The site on the ArnR1-like winged helix-turn-helix domain-containing protein from Acidilobus posed a mixed chemical problem. Its helices presented aromatic and aliphatic side chains beside several glutamates, with arginines on a neighbouring loop and strand. An antibody Fv had to cover the nonpolar surface while accommodating charges of both signs.

Target sequence: MEQVLSRSPPRSRLKIYYDVLKSIADENGRARFSHVLSSANLPYDRFIMYLSELEEKGFIIEERGNDGNYLVLTEKGMNFYRELRRMDYFLRGFGLSL

Starting Fv: VH: QVQLQESGPGLVKPSETLSLTCTVSGFSVSDNLLHWVRQAPGKGLEWLGVIHPGGGTSYNTPFTSRLTISVDTSKNQFSLKLSSVTAADTAVYYCARQDSSELEHWGQGTLVTVSS VL: EIVLTQSPDFQSVTPKEKVTITCRASQSVRNFLHWYQQKPDQSPKLLIKHASILESGIPSRFSGSGSGTDFTLTINSLEAEDAATYYCQQGLQLPLTFGQGTKLEIK

Co-folded model of the target and the binder:
Amino acid sequence: MEQVLSRSPPRSRLKIYYDVLKSIADENGRARFSHVLSSANLPYDRFIMYLSELEEKGFIIEERGNDGNYLVLTEKGMNFYRELRRMDYFLRGFGLSL
Amino acid sequence: QVQLQESGPGLVKPSETLSLTCTVSGFSVSDNLLHWVRQAPGKGLEWLGVIHPGGGTSYNTPFTSRLTISVDTSKNQFSLKLSSVTAADTAVYYCARQDSSELEHWGQGTLVTVSS
Amino acid sequence: EIVLTQSPDFQSVTPKEKVTITCRASQSVRNFLHWYQQKPDQSPKLLIKHASILESGIPSRFSGSGSGTDFTLTINSLEAEDAATYYCQQGLQLPLTFGQGTKLEIK
């Protein structure tokens, strides 16, 4: 008999995108790669995959700095984040969330 | 200027602990992903492990029981300890900083010889 | 873990000629494949990142291509200073892994 482990349901792809975009937006649209990785609460390989998807969509670009690598929201990425934030706020008024 | 520099004893006796320090400048150890990589003489590159901001570590499977990577933020250093060494641990040891998913900045490397 | 296999292990090439080195991954690494040059008694030096992006300061005779499992490093007109060992590395997942290396000599 296999024991079912109790845990929180996995985040949706959209929720993960929102969390990653939010972590960058909270640092004025420009955040350390390592800090975004930490705040995303993902295994390394999952974070790399989702980051790549957001870059392919044109939401995030990478900037190299002497003190480390940065993730930067594009105008498109910031706009997408703001729409998701509005949606999350709206859903919370009904006891829901992204 | 971004710099990494390995330091530590060049000779370690079998069964003892290999201990190395990487001193960095131009960036903070607390804000970056920091790696140890080694290369046995005449051989290829072997990844040992990484330390994340906040102190979390990931180690390559053969080393999980012997390897400790740690950081000293006050000195802007991170270190490697490898216990119970044998001649097979003789190598040049490199510290490196990960930028995206590549290791763009490397130290010069330090040779550690395990011998009686 | 993801195993990277380079080909060839060793190559001796005449200056000015084109050199091709391949790297094959045991499973897809998408574009998270990087190339390094290592000269004797030196640390590895990044040449190409994310399969095809030339690192700043690297001569344009170096180029990279591929995605998924099959990758190629090309040196278009070999120079004497290019004698080195070349490594591919995947950055998609931990443990990070390297190819076994390709030693390049100049005739």

All structures and effects on binding described here were computed, and none was measured. Numbering runs sequentially along each chain rather than by an antibody scheme. Antibody residues are marked VH or VL, and all others belong to the target. Each mutant was built on and compared with the baseline, the best design up to that point.

## Mutant 1: VH H52F/S101R

With VH H52F/S101R, the modelled interface improved greatly. In CDR-H3, VH S101 had only grazed target Y44. The arginine lay against F33, I48 and L51 and formed salt bridges with E55 and E62, a good match for a side chain with a hydrocarbon stem and a charged tip. In CDR-H2, VH F52 rested on L37, which the histidine had scarcely reached.

Hydrogen bonds from VL R30 to S52 and from the VL G91 backbone to Y44 were lost. The swaps were not tested separately, and both entered the new baseline.

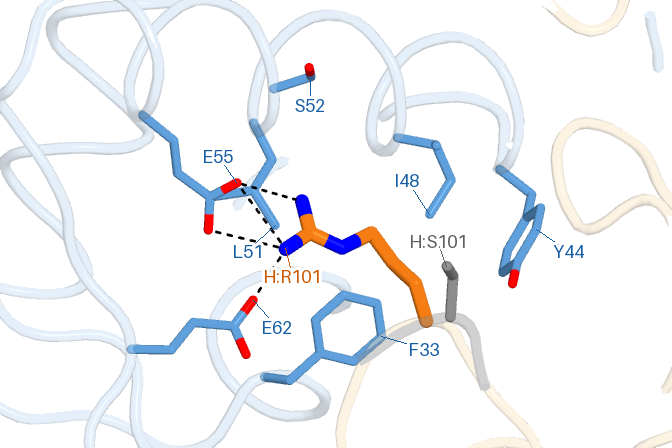
VH S101R, with the old side chain in gray, the new one in orange, and target F33, Y44, I48, L51, S52, E55 and E62 in blue. Only one of the repeated predictions is pictured each time, with dashes for its possible hydrogen bonds; the description keeps to bonds found in a majority of the models.

## Mutant 2: VL G91L

VL G91L left the modelled interface essentially unchanged. The CDR-L3 glycine had lain just within reach of target Y44 and I48, whereas the leucine pressed against Y44 and hydrogen-bonded to it through the backbone. Neighbouring VL L92 lost contact with D45 and M49, possibly cancelling the gain. The swap was not kept.

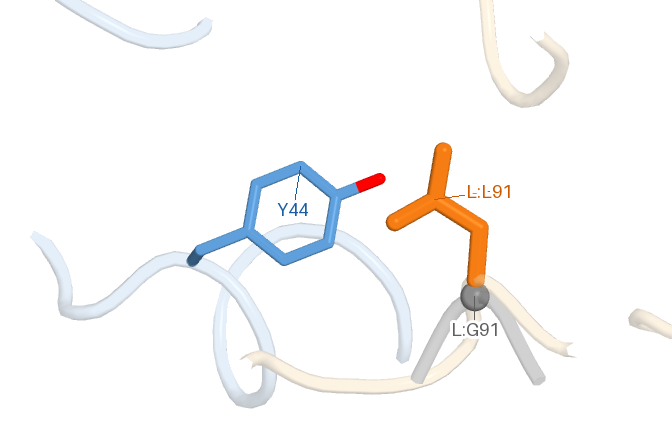
VL G91L beside target Y44.

## Mutant 3: VH F52Y

After VH F52Y, the modelled interface held steady. Either ring sat against target L37, so the added hydroxyl appeared to be tolerated without benefit. VL F32 lost its contact with S52, and the baseline stood.

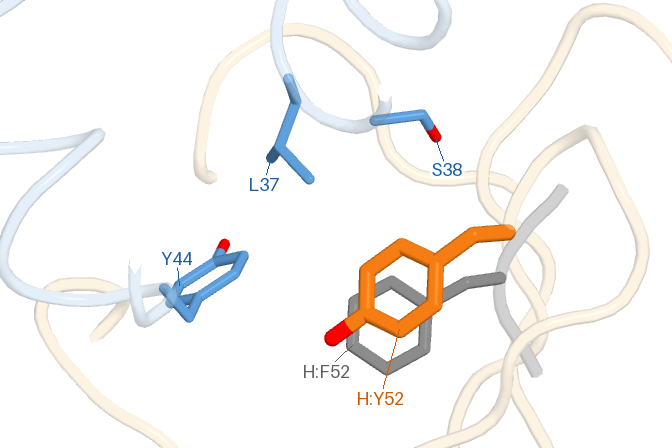
VH F52Y with target L37, S38 and Y44.

## Mutant 4: VH R101W

VH R101W made little difference to the modelled interface. Tryptophan gave up the salt bridges but still covered target F33, I48 and L51, extended to S52 and E55, and hydrogen-bonded to E62. Broader packing and a neutral hydrogen bond could apparently stand in for charge pairing. Arginine was retained.

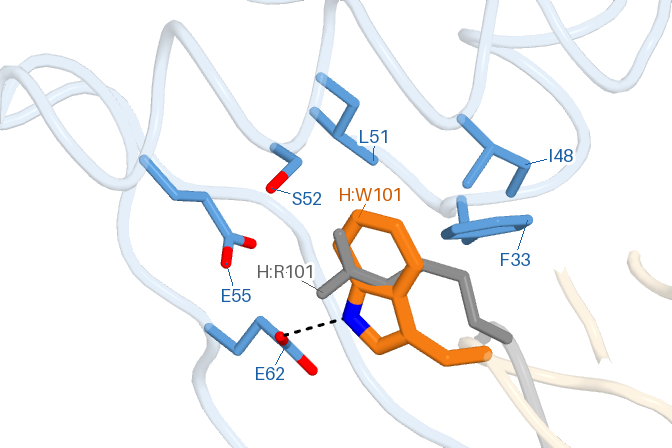
VH R101W among target F33, I48, L51, S52, E55 and E62.

## Mutant 5: VH S100L/VL L92R

With VH S100L/VL L92R, the modelled interface deteriorated sharply. VH S100 had hydrogen-bonded to target E62; leucine instead lay against F33, E62 and N69, offering the carboxylate no polar partner. VL R92 kept the former leucine's contact with M49 but not with D45, and VH R101 came away from L51. Covering an acid with hydrocarbon was a plausible cost, although either swap could have been responsible. Both were dropped.

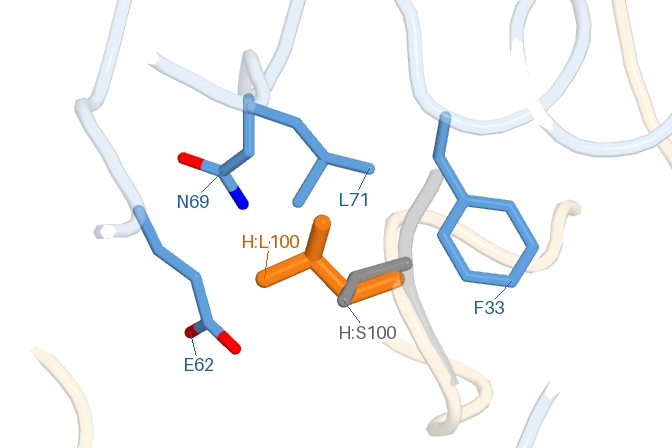
VH S100L with target F33, E62, N69 and L71.

## Mutant 6: VH F27R/VL L94W

VH F27R/VL L94W had no appreciable effect on the modelled interface. Where the CDR-H1 phenylalanine had only brushed target D67, arginine formed a salt bridge with it and a hydrogen bond to its backbone. It also approached the positive R32, which may have offset those gains. VL W94 leaned on Y44 as the leucine had. Neither swap was carried forward.

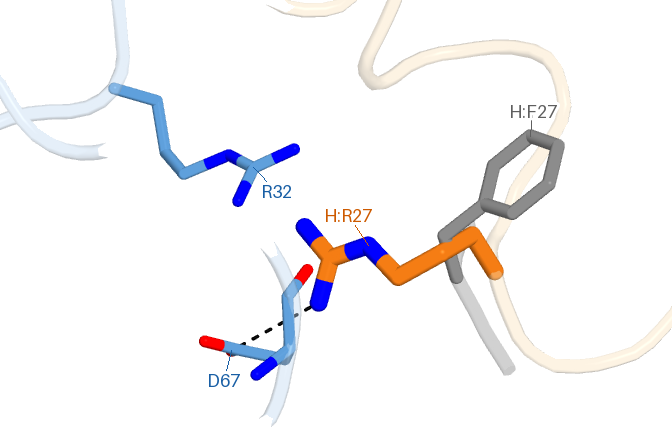
VH F27R near target R32 and D67.

## Mutant 7: VL F32L

VL F32L improved the modelled interface. The CDR-L1 phenylalanine had rested on target I48 and S52, yet the smaller leucine hardly met either. Elsewhere, VH L33 gained contact with Y44 and VL R30 with S52, while VH P53 left S34, VL L92 left D45, and VH E102 neared the like-charged E62. Removing the ring may have let the loops settle better, but the contacts gave no clear explanation. This mutant became the baseline.

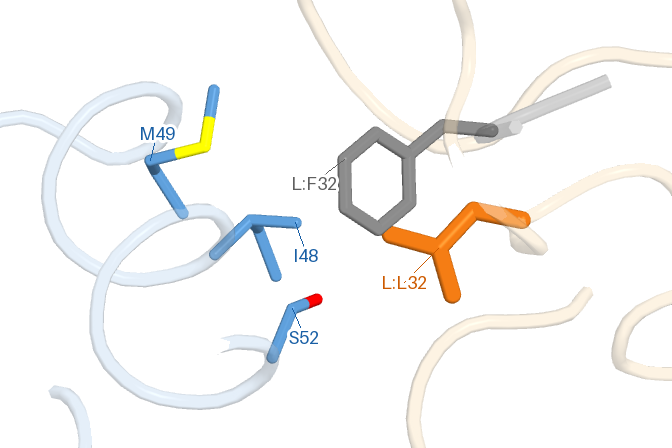
VL F32L with target I48, M49 and S52.

## Mutant 8: VH S100D/VL K49P

Following VH S100D/VL K49P, the modelled interface deteriorated. Both swaps removed a partner of target E62: aspartate replaced the serine's hydrogen bond with a nearby negative charge, and proline abolished the framework lysine's salt bridge. A new salt bridge between VH E102 and R64 did not make up the difference. Repulsion at E62 was a likely contributor, though proline might also have strained the framework. The pair was discarded.

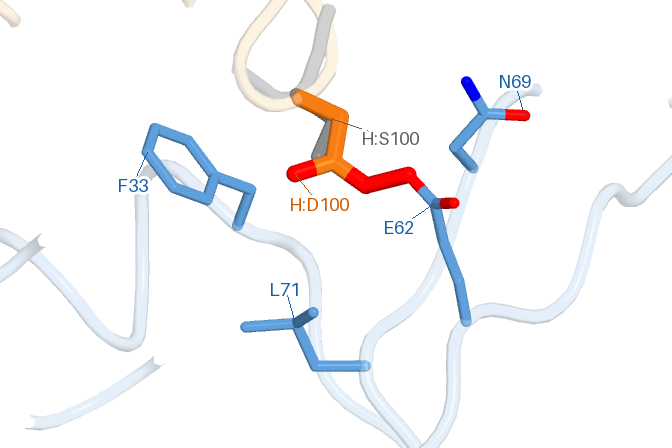
VH S100D with target F33, E62, N69 and L71.

## Mutant 9: VH D31K

VH D31K left the modelled interface much as it was. This CDR-H1 position hydrogen-bonded to target S34 through its backbone before and after, which probably explained its indifference to charge reversal. The baseline kept aspartate.

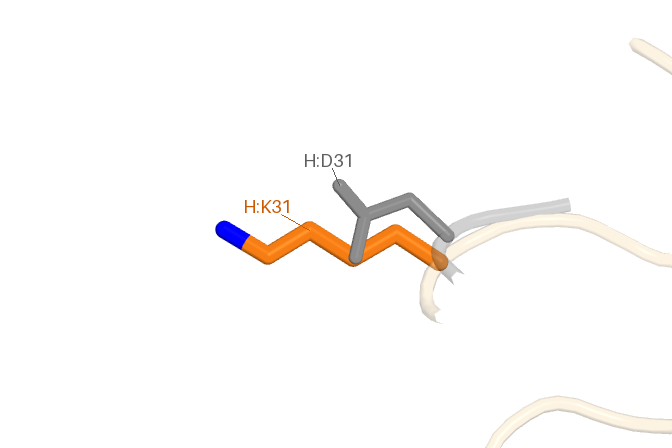
VH D31K, with no target residue close enough to be drawn.

## Mutant 10: VH F52S/VL Q93L

With VH F52S/VL Q93L, the modelled interface deteriorated greatly, and the pose shifted. VH F52 had spanned target L37 and Y44, but serine retained only Y44. VL Q93 had contacted D45, whereas leucine merely skimmed M49 and S52. VH L33 also lost S34, and VH D99 lost its hydrogen bond to the N69 backbone. The ring may have helped seat the Fv, but its role could not be separated from that of the glutamine. Neither swap was kept.

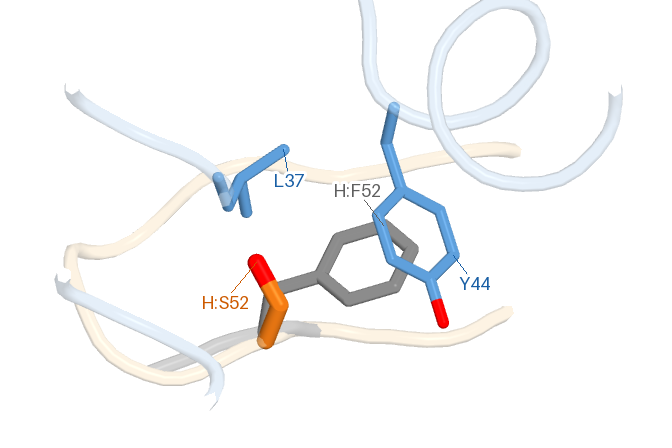
VH F52S with target L37 and Y44, the old binder superimposed on the new pose.

## Mutant 11: VH R101M

After VH R101M, the modelled interface was comparable to the baseline. Methionine preserved the contacts with target F33, I48 and L51 without the salt bridges, while hydrogen bonds appeared from VL H50 to E62 and from VL R30 to S52. As with tryptophan, this suggested that reaching the nonpolar patch mattered more than carrying a charge. Arginine stayed.

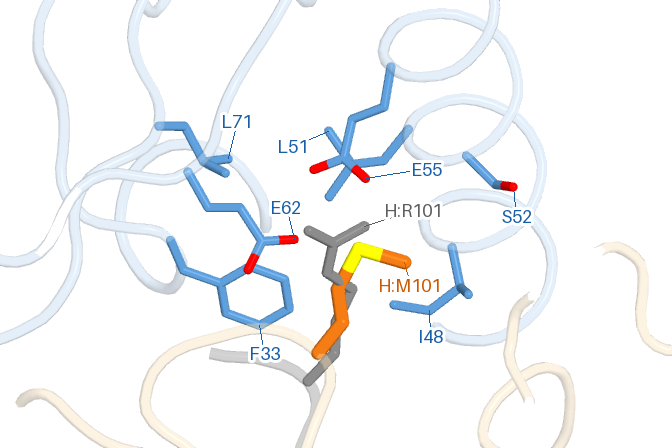
VH R101M among target residues including F33, I48, L51, E55 and E62.

## Mutant 12: VH R101F/VL G91R

VH R101F/VL G91R caused the modelled interface to deteriorate markedly. Phenylalanine lay against target I48, L51, E55 and E62, but lost F33 and the salt bridges. VL R91, like the glycine, made only marginal contact with I48. Since other large, uncharged residues had been tolerated at VH 101, a bulky, unpaired charge at VL 91 was a reasonable suspect, though it was never tested alone. The baseline was retained.

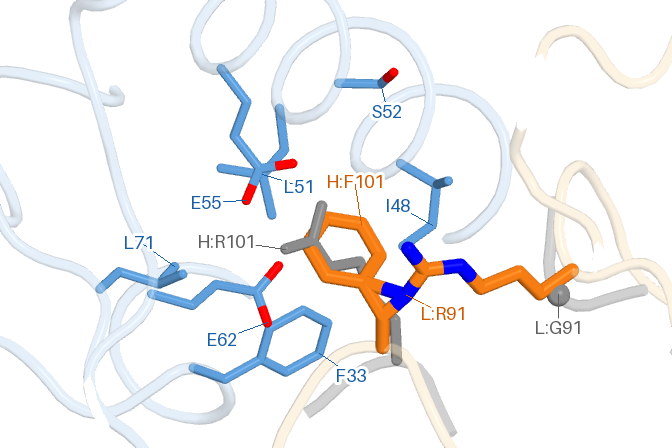
VH R101F/VL G91R with target residues including F33, I48, L51, E55 and E62.

## Mutant 13: VH R101Y

With VH R101Y, the modelled interface neither improved nor deteriorated appreciably. Tyrosine lost the arginine's salt bridges and contact with target F33, and covered the same residues as phenylalanine, but added hydrogen bonds to E55 and the S52 backbone. An aromatic ring was therefore acceptable here, perhaps helped by a polar group beside the acids. The swap was not adopted.

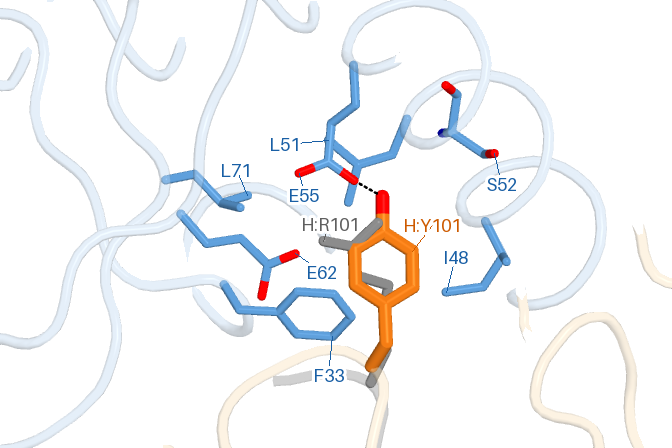
VH R101Y with target residues including I48, L51, S52, E55 and E62.

## Mutant 14: VL G91N

VL G91N was neutral for the modelled interface. Asparagine turned the glycine's slight contact with target Y44 into a hydrogen bond, but VH L33 lost S34 and VH F52 lost L37. As with leucine at this position, a local gain seemed to be balanced elsewhere. Glycine remained.

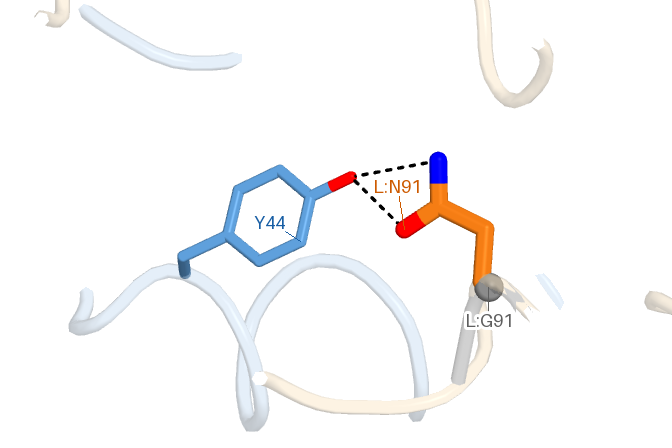
VL G91N beside target Y44.

## Mutant 15: VL L94A

After VL L94A, the modelled interface deteriorated severely. Alanine kept the backbone hydrogen bond to target D45 but no longer reached Y44. The salt bridge from VL K49 to E62 also disappeared, although it had done so without penalty in mutant 13. Together with the tolerance of tryptophan in mutant 6, this pointed to a need for a large nonpolar side chain against Y44. Leucine was kept.

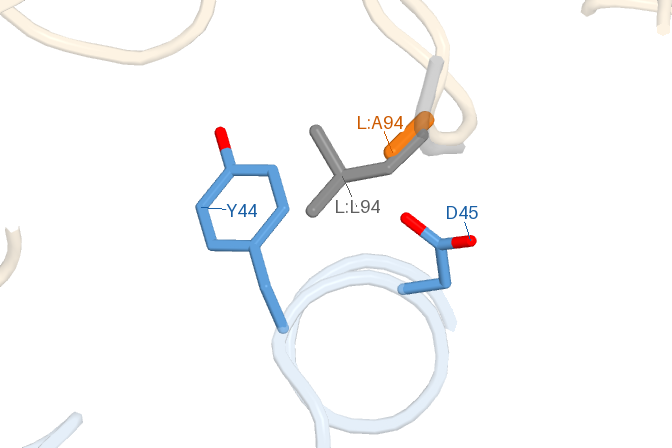
VL L94A with target Y44 and D45.

## Mutant 16: VH P53L

VH P53L left the modelled interface about level. The CDR-H2 proline had made only glancing contact with target S34 and S38, while leucine settled against both and against H35. VH L33 lost F33 and VL R30 lost S52, so covering this polar edge may simply have traded one contact for another. The baseline did not change.

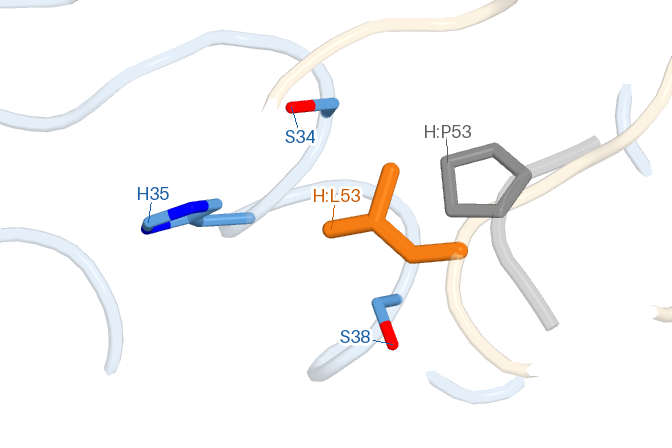
VH P53L with target S34, H35 and S38.

## Mutant 17: VL R30E

With VL R30E, the modelled interface deteriorated. The arginine had stretched along target M49 and S52 and formed a salt bridge with E56; glutamate kept only a faint contact with S52. VH D99 also lost interactions with N69, and VL K49 its salt bridge with E62. A shorter, negative side chain probably suited this acidic stretch of helix poorly, and the swap was rejected.

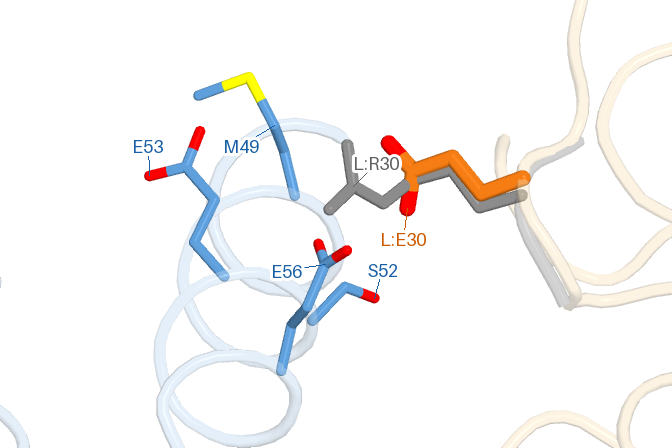
VL R30E with target M49, S52, E53 and E56.

## The final design and the preferences of the site

The best design of the series was mutant 7, which carried VH H52F/VH S101R/VL F32L. Its modelled interface was greatly improved over the start and was predicted with confidence.

Final Fv: VH: QVQLQESGPGLVKPSETLSLTCTVSGFSVSDNLLHWVRQAPGKGLEWLGVIFPGGGTSYNTPFTSRLTISVDTSKNQFSLKLSSVTAADTAVYYCARQDSRELEHWGQGTLVTVSS VL: EIVLTQSPDFQSVTPKEKVTITCRASQSVRNLLHWYQQKPDQSPKLLIKHASILESGIPSRFSGSGSGTDFTLTINSLEAEDAATYYCQQGLQLPLTFGQGTKLEIK

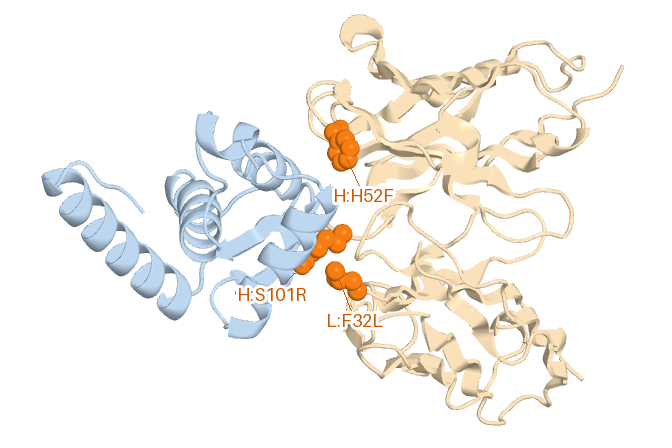
The final complex, with the target in pale blue, the Fv in pale orange and the side chains that differ from the start as orange spheres.

The predictions favored a binder that covered the nonpolar faces of the target helices. The clearest single requirement was a large hydrophobic residue at VL 94 against Y44. VH 101 suited a long or bulky side chain reaching I48 and L51, with arginine, tryptophan, methionine and tyrosine about equivalent. Phenylalanine or tyrosine at VH 52 covered L37 alongside VH L33, which was never varied. More bulk was not always preferred: leucine outperformed phenylalanine at VL 32, and enlarging VL 91 or VH 53 brought no gain.

Around this core, the predictions favored complementary partners for the target's acids, namely arginine at VL 30 for E56 and, less certainly, a small hydrogen-bond donor at VH 100 for E62. They disfavored shortening VL 94 and placing an acid at VL 30. On the weaker evidence of paired swaps, they also argued against leucine or aspartate at VH 100, serine at VH 52, proline at VL 49, leucine at VL 93, and arginine at VL 91 or VL 92.